A minibinder against an amidase from Prevotella communis

The binder covers a surface of the target, N-acetylmuramoyl-L-alanine amidase from Prevotella communis, made up of a helix face, a short strand and nearby loops. The 76-residue minibinder meets it with two helices and adjoining loops. All structures and binding outcomes here are computed, not measured.

Target sequence, possibly a single domain: MRHIKYIIINDSMPEVSRGKSSNIRIDNLGYHYVINSQGEMLNPIDVSNPANLTLETRNLKPETKHLKPQEVERLNACSIGVKYNGKLSDPRLRPLLLALLNELHQYYPEVTILAKSEYDRYHVRVRKDMNQLRRELSDMI

Starting binder: VETASAMLLRRFYGNLDLILRRNAGDPARIRRKARKMYRIVSRQLGDIGPFYKSEEERREAFRRAREARDEALRVR

Predicted complex (target, then binder):
Amino acid sequence: MRHIKYIIINDSMPEVSRGKSSNIRIDNLGYHYVINSQGEMLNPIDVSNPANLTLETRNLKPETKHLKPQEVERLNACSIGVKYNGKLSDPRLRPLLLALLNELHQYYPEVTILAKSEYDRYHVRVRKDMNQLRRELSDMI
Amino acid sequence: VETASAMLLRRFYGNLDLILRRNAGDPARIRRKARKMYRIVSRQLGDIGPFYKSEEERREAFRRAREARDEALRVR
Repeated sequence: MRHIKYIIINDSMPEVSRGKSSNIRIDNLGYHYVINSQGEMLNPIDVSNPANLTLETRNLKPETKHLKPQEVERLNACSIGVKYNGKLSDPRLRPLLLALLNELHQYYPEVTILAKSEYDRYHVRVRKDMNQLRRELSDMI
Repeated sequence: VETASAMLLRRFYGNLDLILRRNAGDPARIRRKARKMYRIVSRQLGDIGPFYKSEEERREAFRRAREARDEALRVR
């Protein structure tokens, strides 16, 4: 159906989850899978539909300034989005993320797994914690 | 909405099914891979401790994992 090149993990934890929860629910929009801080998984978008990943990082990078609308659309068309509402180091939630990624890898064995923060039009910014996650996933396969 | 234990068990069942299909005719390899996968899911089911709604849910999750492992180990 859709050709999937990426699994994009958004592991940003908005500070509003400590004071206000409404923004974290909005931040879940556009992702195929959501792992919430209570250890539950939601699947609000069927994988046959494109993602709606927000690549705005106006505090960090002008990514939308360097990406044409067509490029953003192509990224969304070839990606599965995962919103992970926990720290990658959280020993309670990390197994759920790994279980989901292992399942997705069975269907898409050639997919590249990136954090949203690692996606960069100029070059991929490699995160050490994401490398550890990808290595651990590889050991499970 | 899927709970943490349900998610881990579903993945474990899928992994066992894949092991059985890809290693048909090699029961020693199936048993070895099933035991490895059980060790992984068993650790994960322990790690999600705070997410269980009750001790009954925890016991049931581990019981189901053992039952699936044992079924895979009986393959000839």

Each candidate makes substitutions in the template, the best binder so far, and is compared with it.

What does V1→L/K36→R, at the N-terminus and in helix 2, do?

Prediction: The pair is predicted to be neutral and is not kept. Leucine rests against target E40 and L42, as valine does. Binder K36 only grazes target D139, and arginine finds no lasting partner. Binder R11 gains a hydrogen bond to target N102, without net benefit.

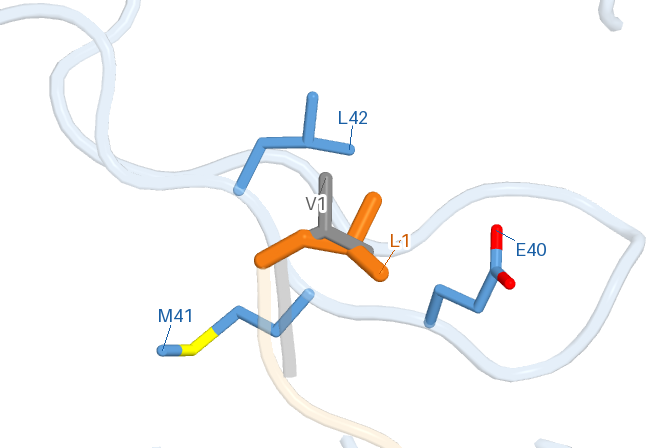
V1→L beside target E40, M41 and L42, with the old side chain gray, the new one orange and target residues blue. Only one of the repeated predictions is pictured each time, with dashes for its possible hydrogen bonds; the text follows the consensus of the predictions, so the two can differ.

How does L8→K in helix 1 fare?

Prediction: The modelled interface deteriorates sharply, so the template stands. Leucine lies against target L96, whereas the lysine candidate cannot be placed reliably. Putting a charge against that hydrophobic side chain is probably costly.

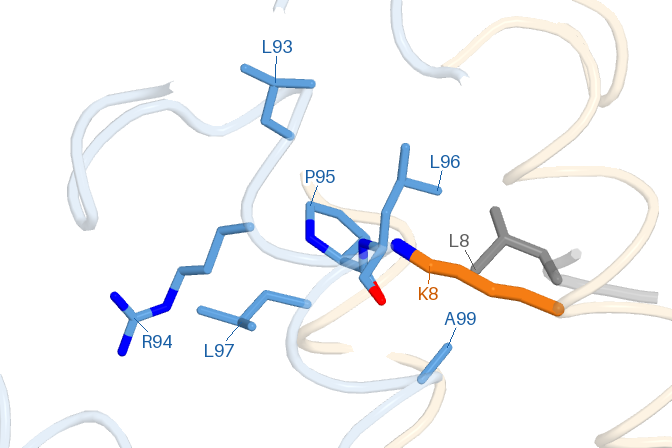
L8→K overlaid on the template's pose, near target P95, L96 and A99.

What follows from V1→M/D47→N, at the N-terminus and in helix 2?

Prediction: This candidate is predicted to bind much more weakly and is dropped. In the template, V1 contacts target E40 and L42, while D47 skims target P91, R92 and P95. No dependable binding mode remains. The contacts do not explain so large a loss, and neither substitution can be singled out.

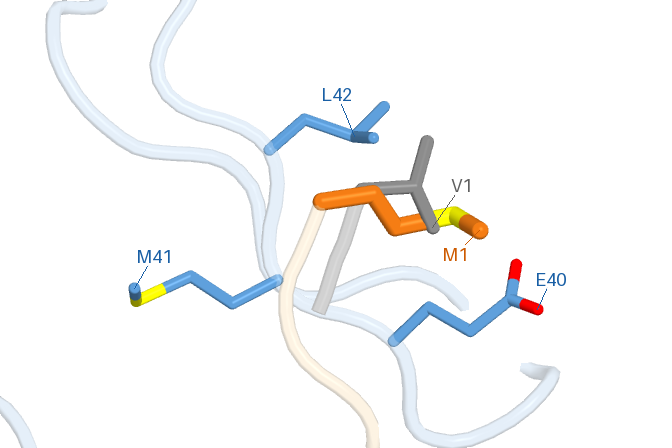
V1→M beside target E40, M41 and L42.

What is the effect of M7→F in helix 1?

Prediction: It is predicted to be deleterious, and methionine stays. Methionine touches target M41, L96 and L100; phenylalanine trades L96 for A99. The rigid ring may fit this hydrophobic patch less well, even though binder R11 gains a hydrogen bond to the target's A99 backbone.

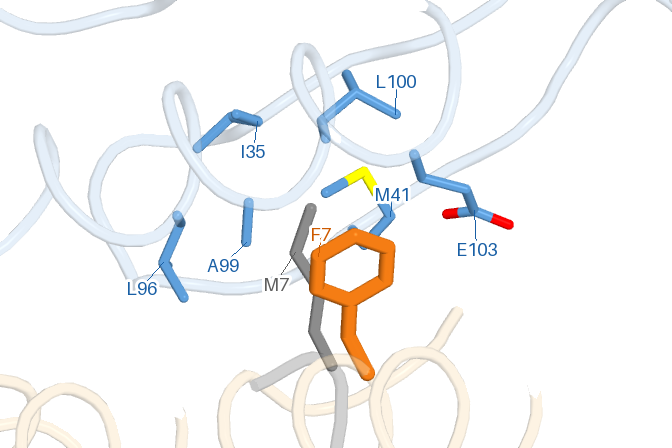
M7→F among target M41, L96, A99 and L100.

What happens with R11→H, one turn further along?

Prediction: The modelled interface is about as good as before, and the template is retained. Arginine lies across target A99, N102 and E103. The shorter histidine loses E103 but adds a hydrogen bond to N102, changes that may offset each other.

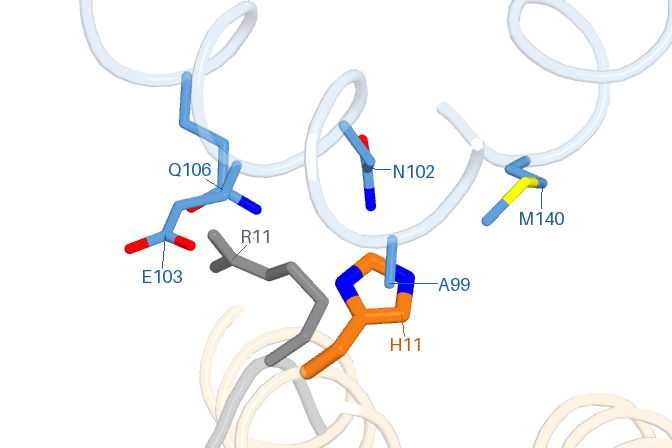
R11→H near target A99, N102 and E103.

How does A4→E, early in helix 1, compare?

Prediction: It is predicted to be strongly deleterious and is discarded. Alanine sits against target L96 while its backbone hydrogen-bonds to that of target G39. With glutamate, no convincing complex forms, suggesting that this close approach cannot accommodate a longer, charged side chain.

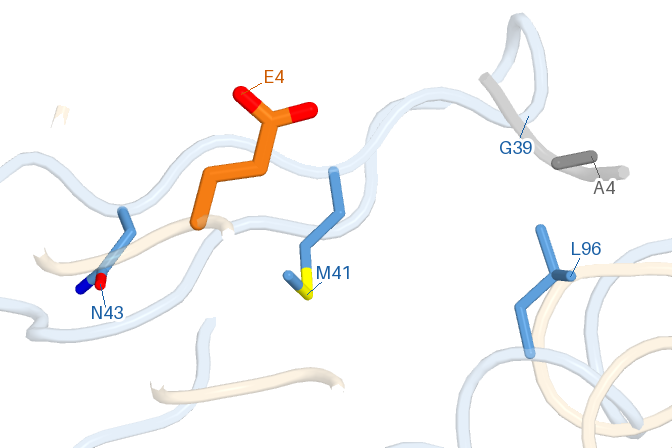
A4→E overlaid on the template's pose, near target G39, M41 and L96.

What does L18→F in helix 1 change?

Prediction: The candidate is predicted to bind more weakly, so leucine remains. Leucine leans on target Q106, which phenylalanine only brushes. The larger ring apparently cannot settle as closely.

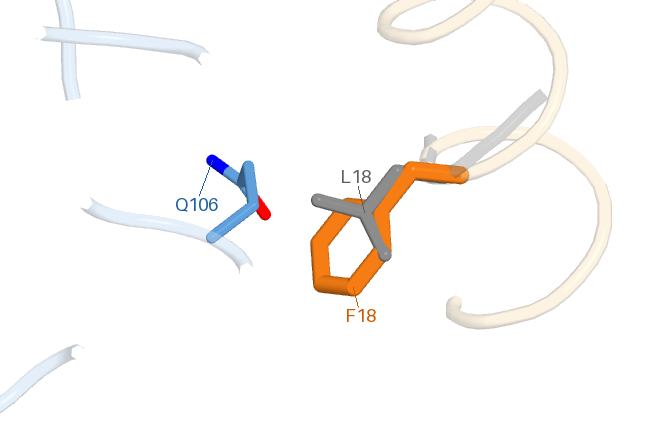
L18→F beside target Q106.

What comes of P50→D in helix 2?

Prediction: The modelled interface deteriorates greatly, and proline is kept. Proline rests on target R92. Aspartate could in principle pair with that arginine, yet the candidate's placement becomes uncertain. Proline's nonpolar ring or its constraint on the backbone may matter more than complementary charge.

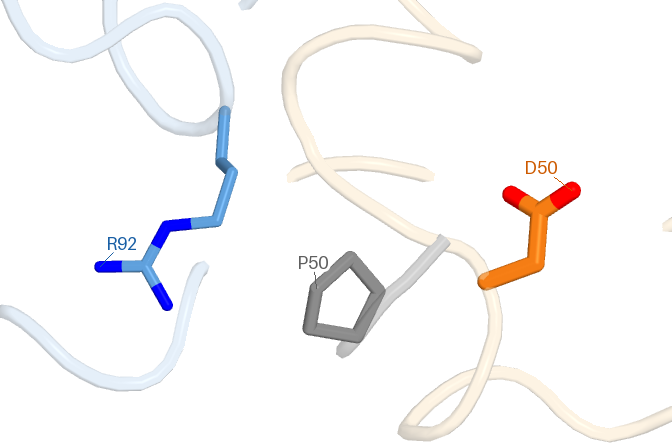
P50→D overlaid on the template's pose, beside target R92.

How does the binder respond to I40→K in helix 2?

Prediction: It is predicted to bind much more tightly, and this candidate becomes the template. Isoleucine contacts target M140, but lysine has no consistent partner. Elsewhere, binder N15 and L18 pick up target I141, while binder M7, R11 and L18 lose their packing against target L100, E103 and Q106, respectively. The binder may be settling differently, but the contacts do not explain the size of the gain.

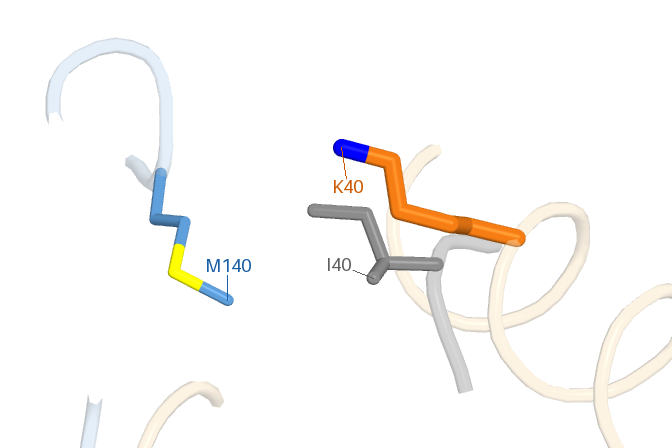
I40→K near target M140.

What does M7→L in helix 1 do to this template?

Prediction: It is predicted to be beneficial and is carried forward with K40. Leucine keeps target M41 and L96 and adds A99, although binder N15 and L18 let go of target I141. A compact, branched side chain seems to suit this patch better than flexible methionine or, on the earlier template, bulky phenylalanine.

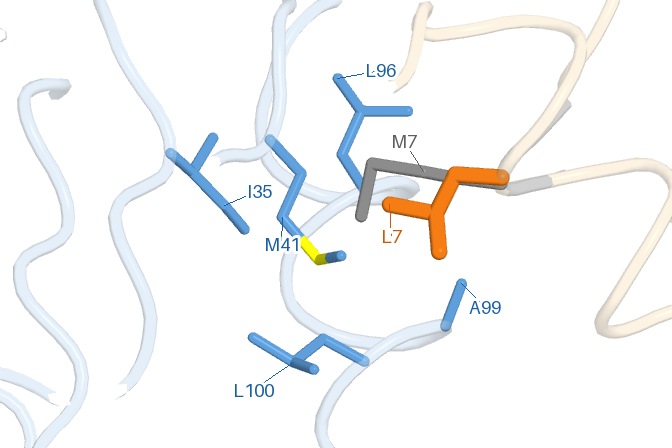
M7→L among target M41, L96, A99 and L100.

What is the result of F51→A in helix 2?

Prediction: The modelled interface deteriorates severely, and the template stands. Phenylalanine nestles against target Q38, G39, R92 and L93, spanning two loops. The alanine candidate has no reliable placement, probably because a methyl group cannot fill that space.

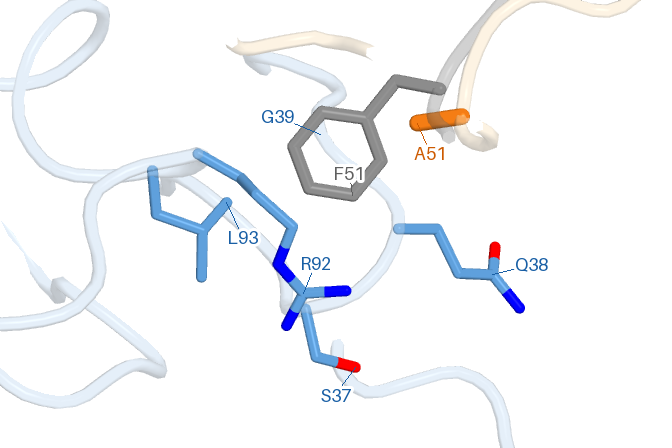
F51→A overlaid on the template's pose, among target Q38, G39, R92 and L93.

How does L7→S/N15→Y, both in helix 1, turn out?

Prediction: The pair is predicted to be highly deleterious and is set aside. In the template, L7 contacts target M41, L96 and A99, and N15 hydrogen-bonds to target N102. The candidate yields no trustworthy complex. Serine could forfeit hydrophobic packing and tyrosine could disrupt the hydrogen bond, but their effects cannot be separated.

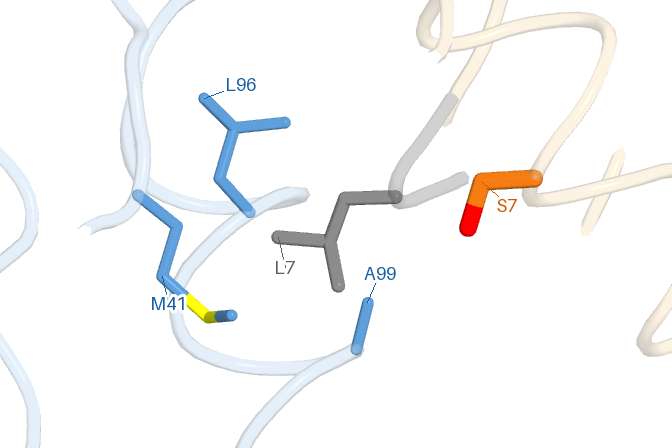
L7→S overlaid on the template's pose, near target M41, L96 and A99.

What about F51→K in helix 2?

Prediction: This candidate is predicted to bind far more weakly, so phenylalanine stays. Replacing the ring between target Q38, G39, R92 and L93 again leaves the binding mode unresolved. Lysine offers length without a broad nonpolar face, and its charge may also repel target R92.

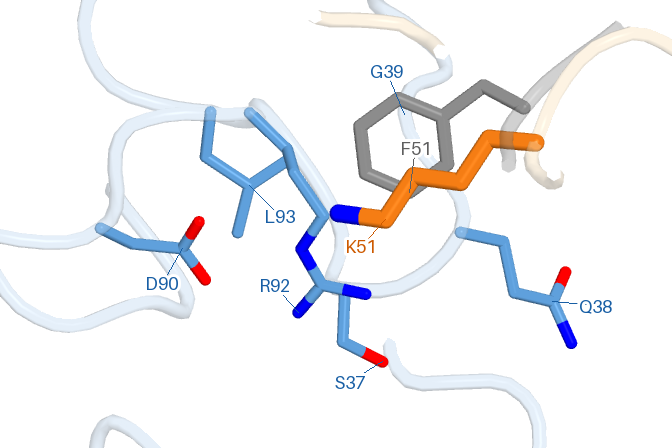
F51→K overlaid on the template's pose, among target Q38, G39, R92 and L93.

What effect does T3→F in the N-terminal loop have?

Prediction: It is predicted to be strongly deleterious and is not adopted. Threonine makes only glancing contact with target G39, which alone does not explain why the candidate cannot be positioned with confidence. The ring might disturb the flanking backbone hydrogen bonds, from binder E2 to target M41 and binder A4 to target G39.

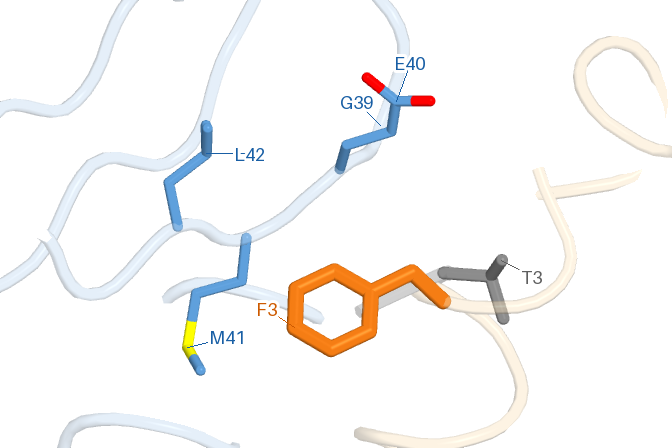
T3→F overlaid on the template's pose, near target G39, E40, M41 and L42.

How does Q44→F/D47→Q, both in helix 2, perform?

Prediction: The modelled interface improves, and both substitutions enter the template. Phenylalanine lies against target P95, as the glutamine it replaces does. Binder D47 hardly reaches target P91 and R92, whereas Q47 hydrogen-bonds to the P91 backbone and also meets P95. Glutamine's longer reach and an aromatic ring against proline may both help, but neither is tested alone.

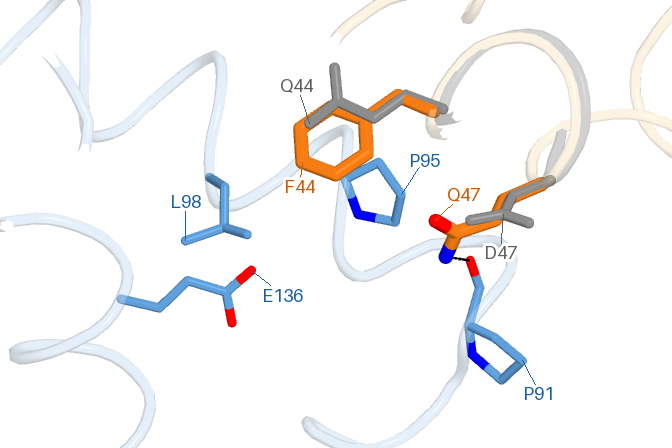
Q44→F/D47→Q near target P91, P95 and L98.

What does F44→Y in helix 2 bring?

Prediction: It is predicted to be neutral, and the template keeps phenylalanine. Either ring rests on target P95, so the added hydroxyl appears to contribute little.

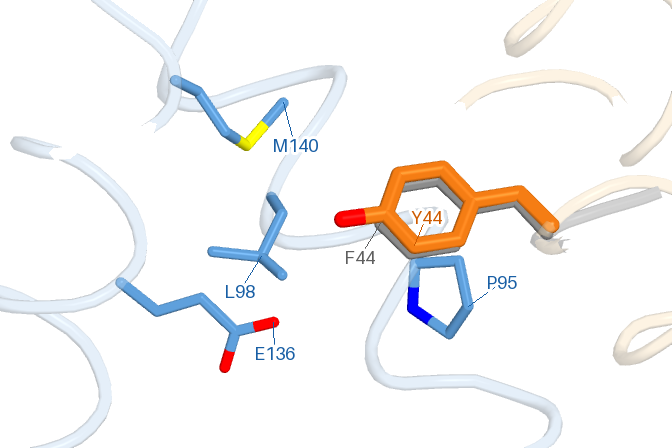
F44→Y near target P95, L98, E136 and M140.

The best design overall carries M7→L/I40→K/Q44→F/D47→Q. Its interface is confidently modelled, and it is predicted to bind much more tightly than the starting binder.

Final binder: VETASALLLRRFYGNLDLILRRNAGDPARIRRKARKMYRKVSRFLGQIGPFYKSEEERREAFRRAREARDEALRVR

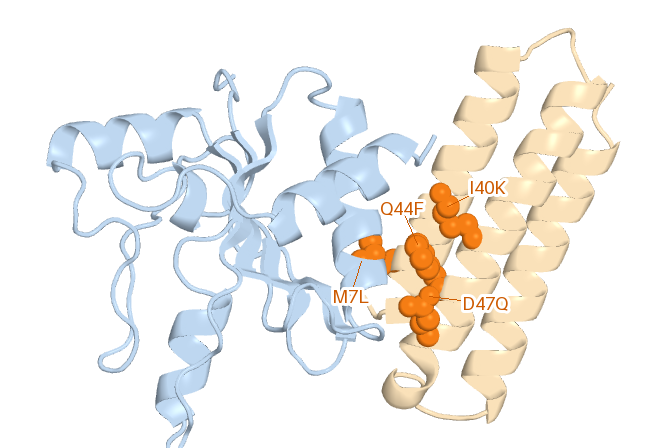
The final complex, with the target pale blue, the binder pale orange and side chains that differ from the start as orange spheres.

Against this target, the predictions favor closely fitted nonpolar side chains around target M41, P95, L96 and A99: a small alanine at binder position 4 and leucines at 7 and 8. They also favor binder F51 between the loops bearing target G39 and R92, with P50 beside it. Binder E2 and A4 supply backbone hydrogen bonds to target M41 and G39. Near target P91 and P95, the preferred combination is an aromatic ring at binder position 44 with glutamine at 47. Lysine is strongly favored over isoleucine at binder position 40, for reasons that remain unclear.

Polar side chains complete the modelled interface. Binder R10 forms a salt bridge with target E103, while binder R11 and N15 hydrogen-bond to target N102 and Q106; histidine is tolerated at 11 in the starting binder. The predictions argue against charged replacements at binder positions 4, 8, 50 and 51, against removing the ring at 51, and against phenylalanine at 3, 7 or 18.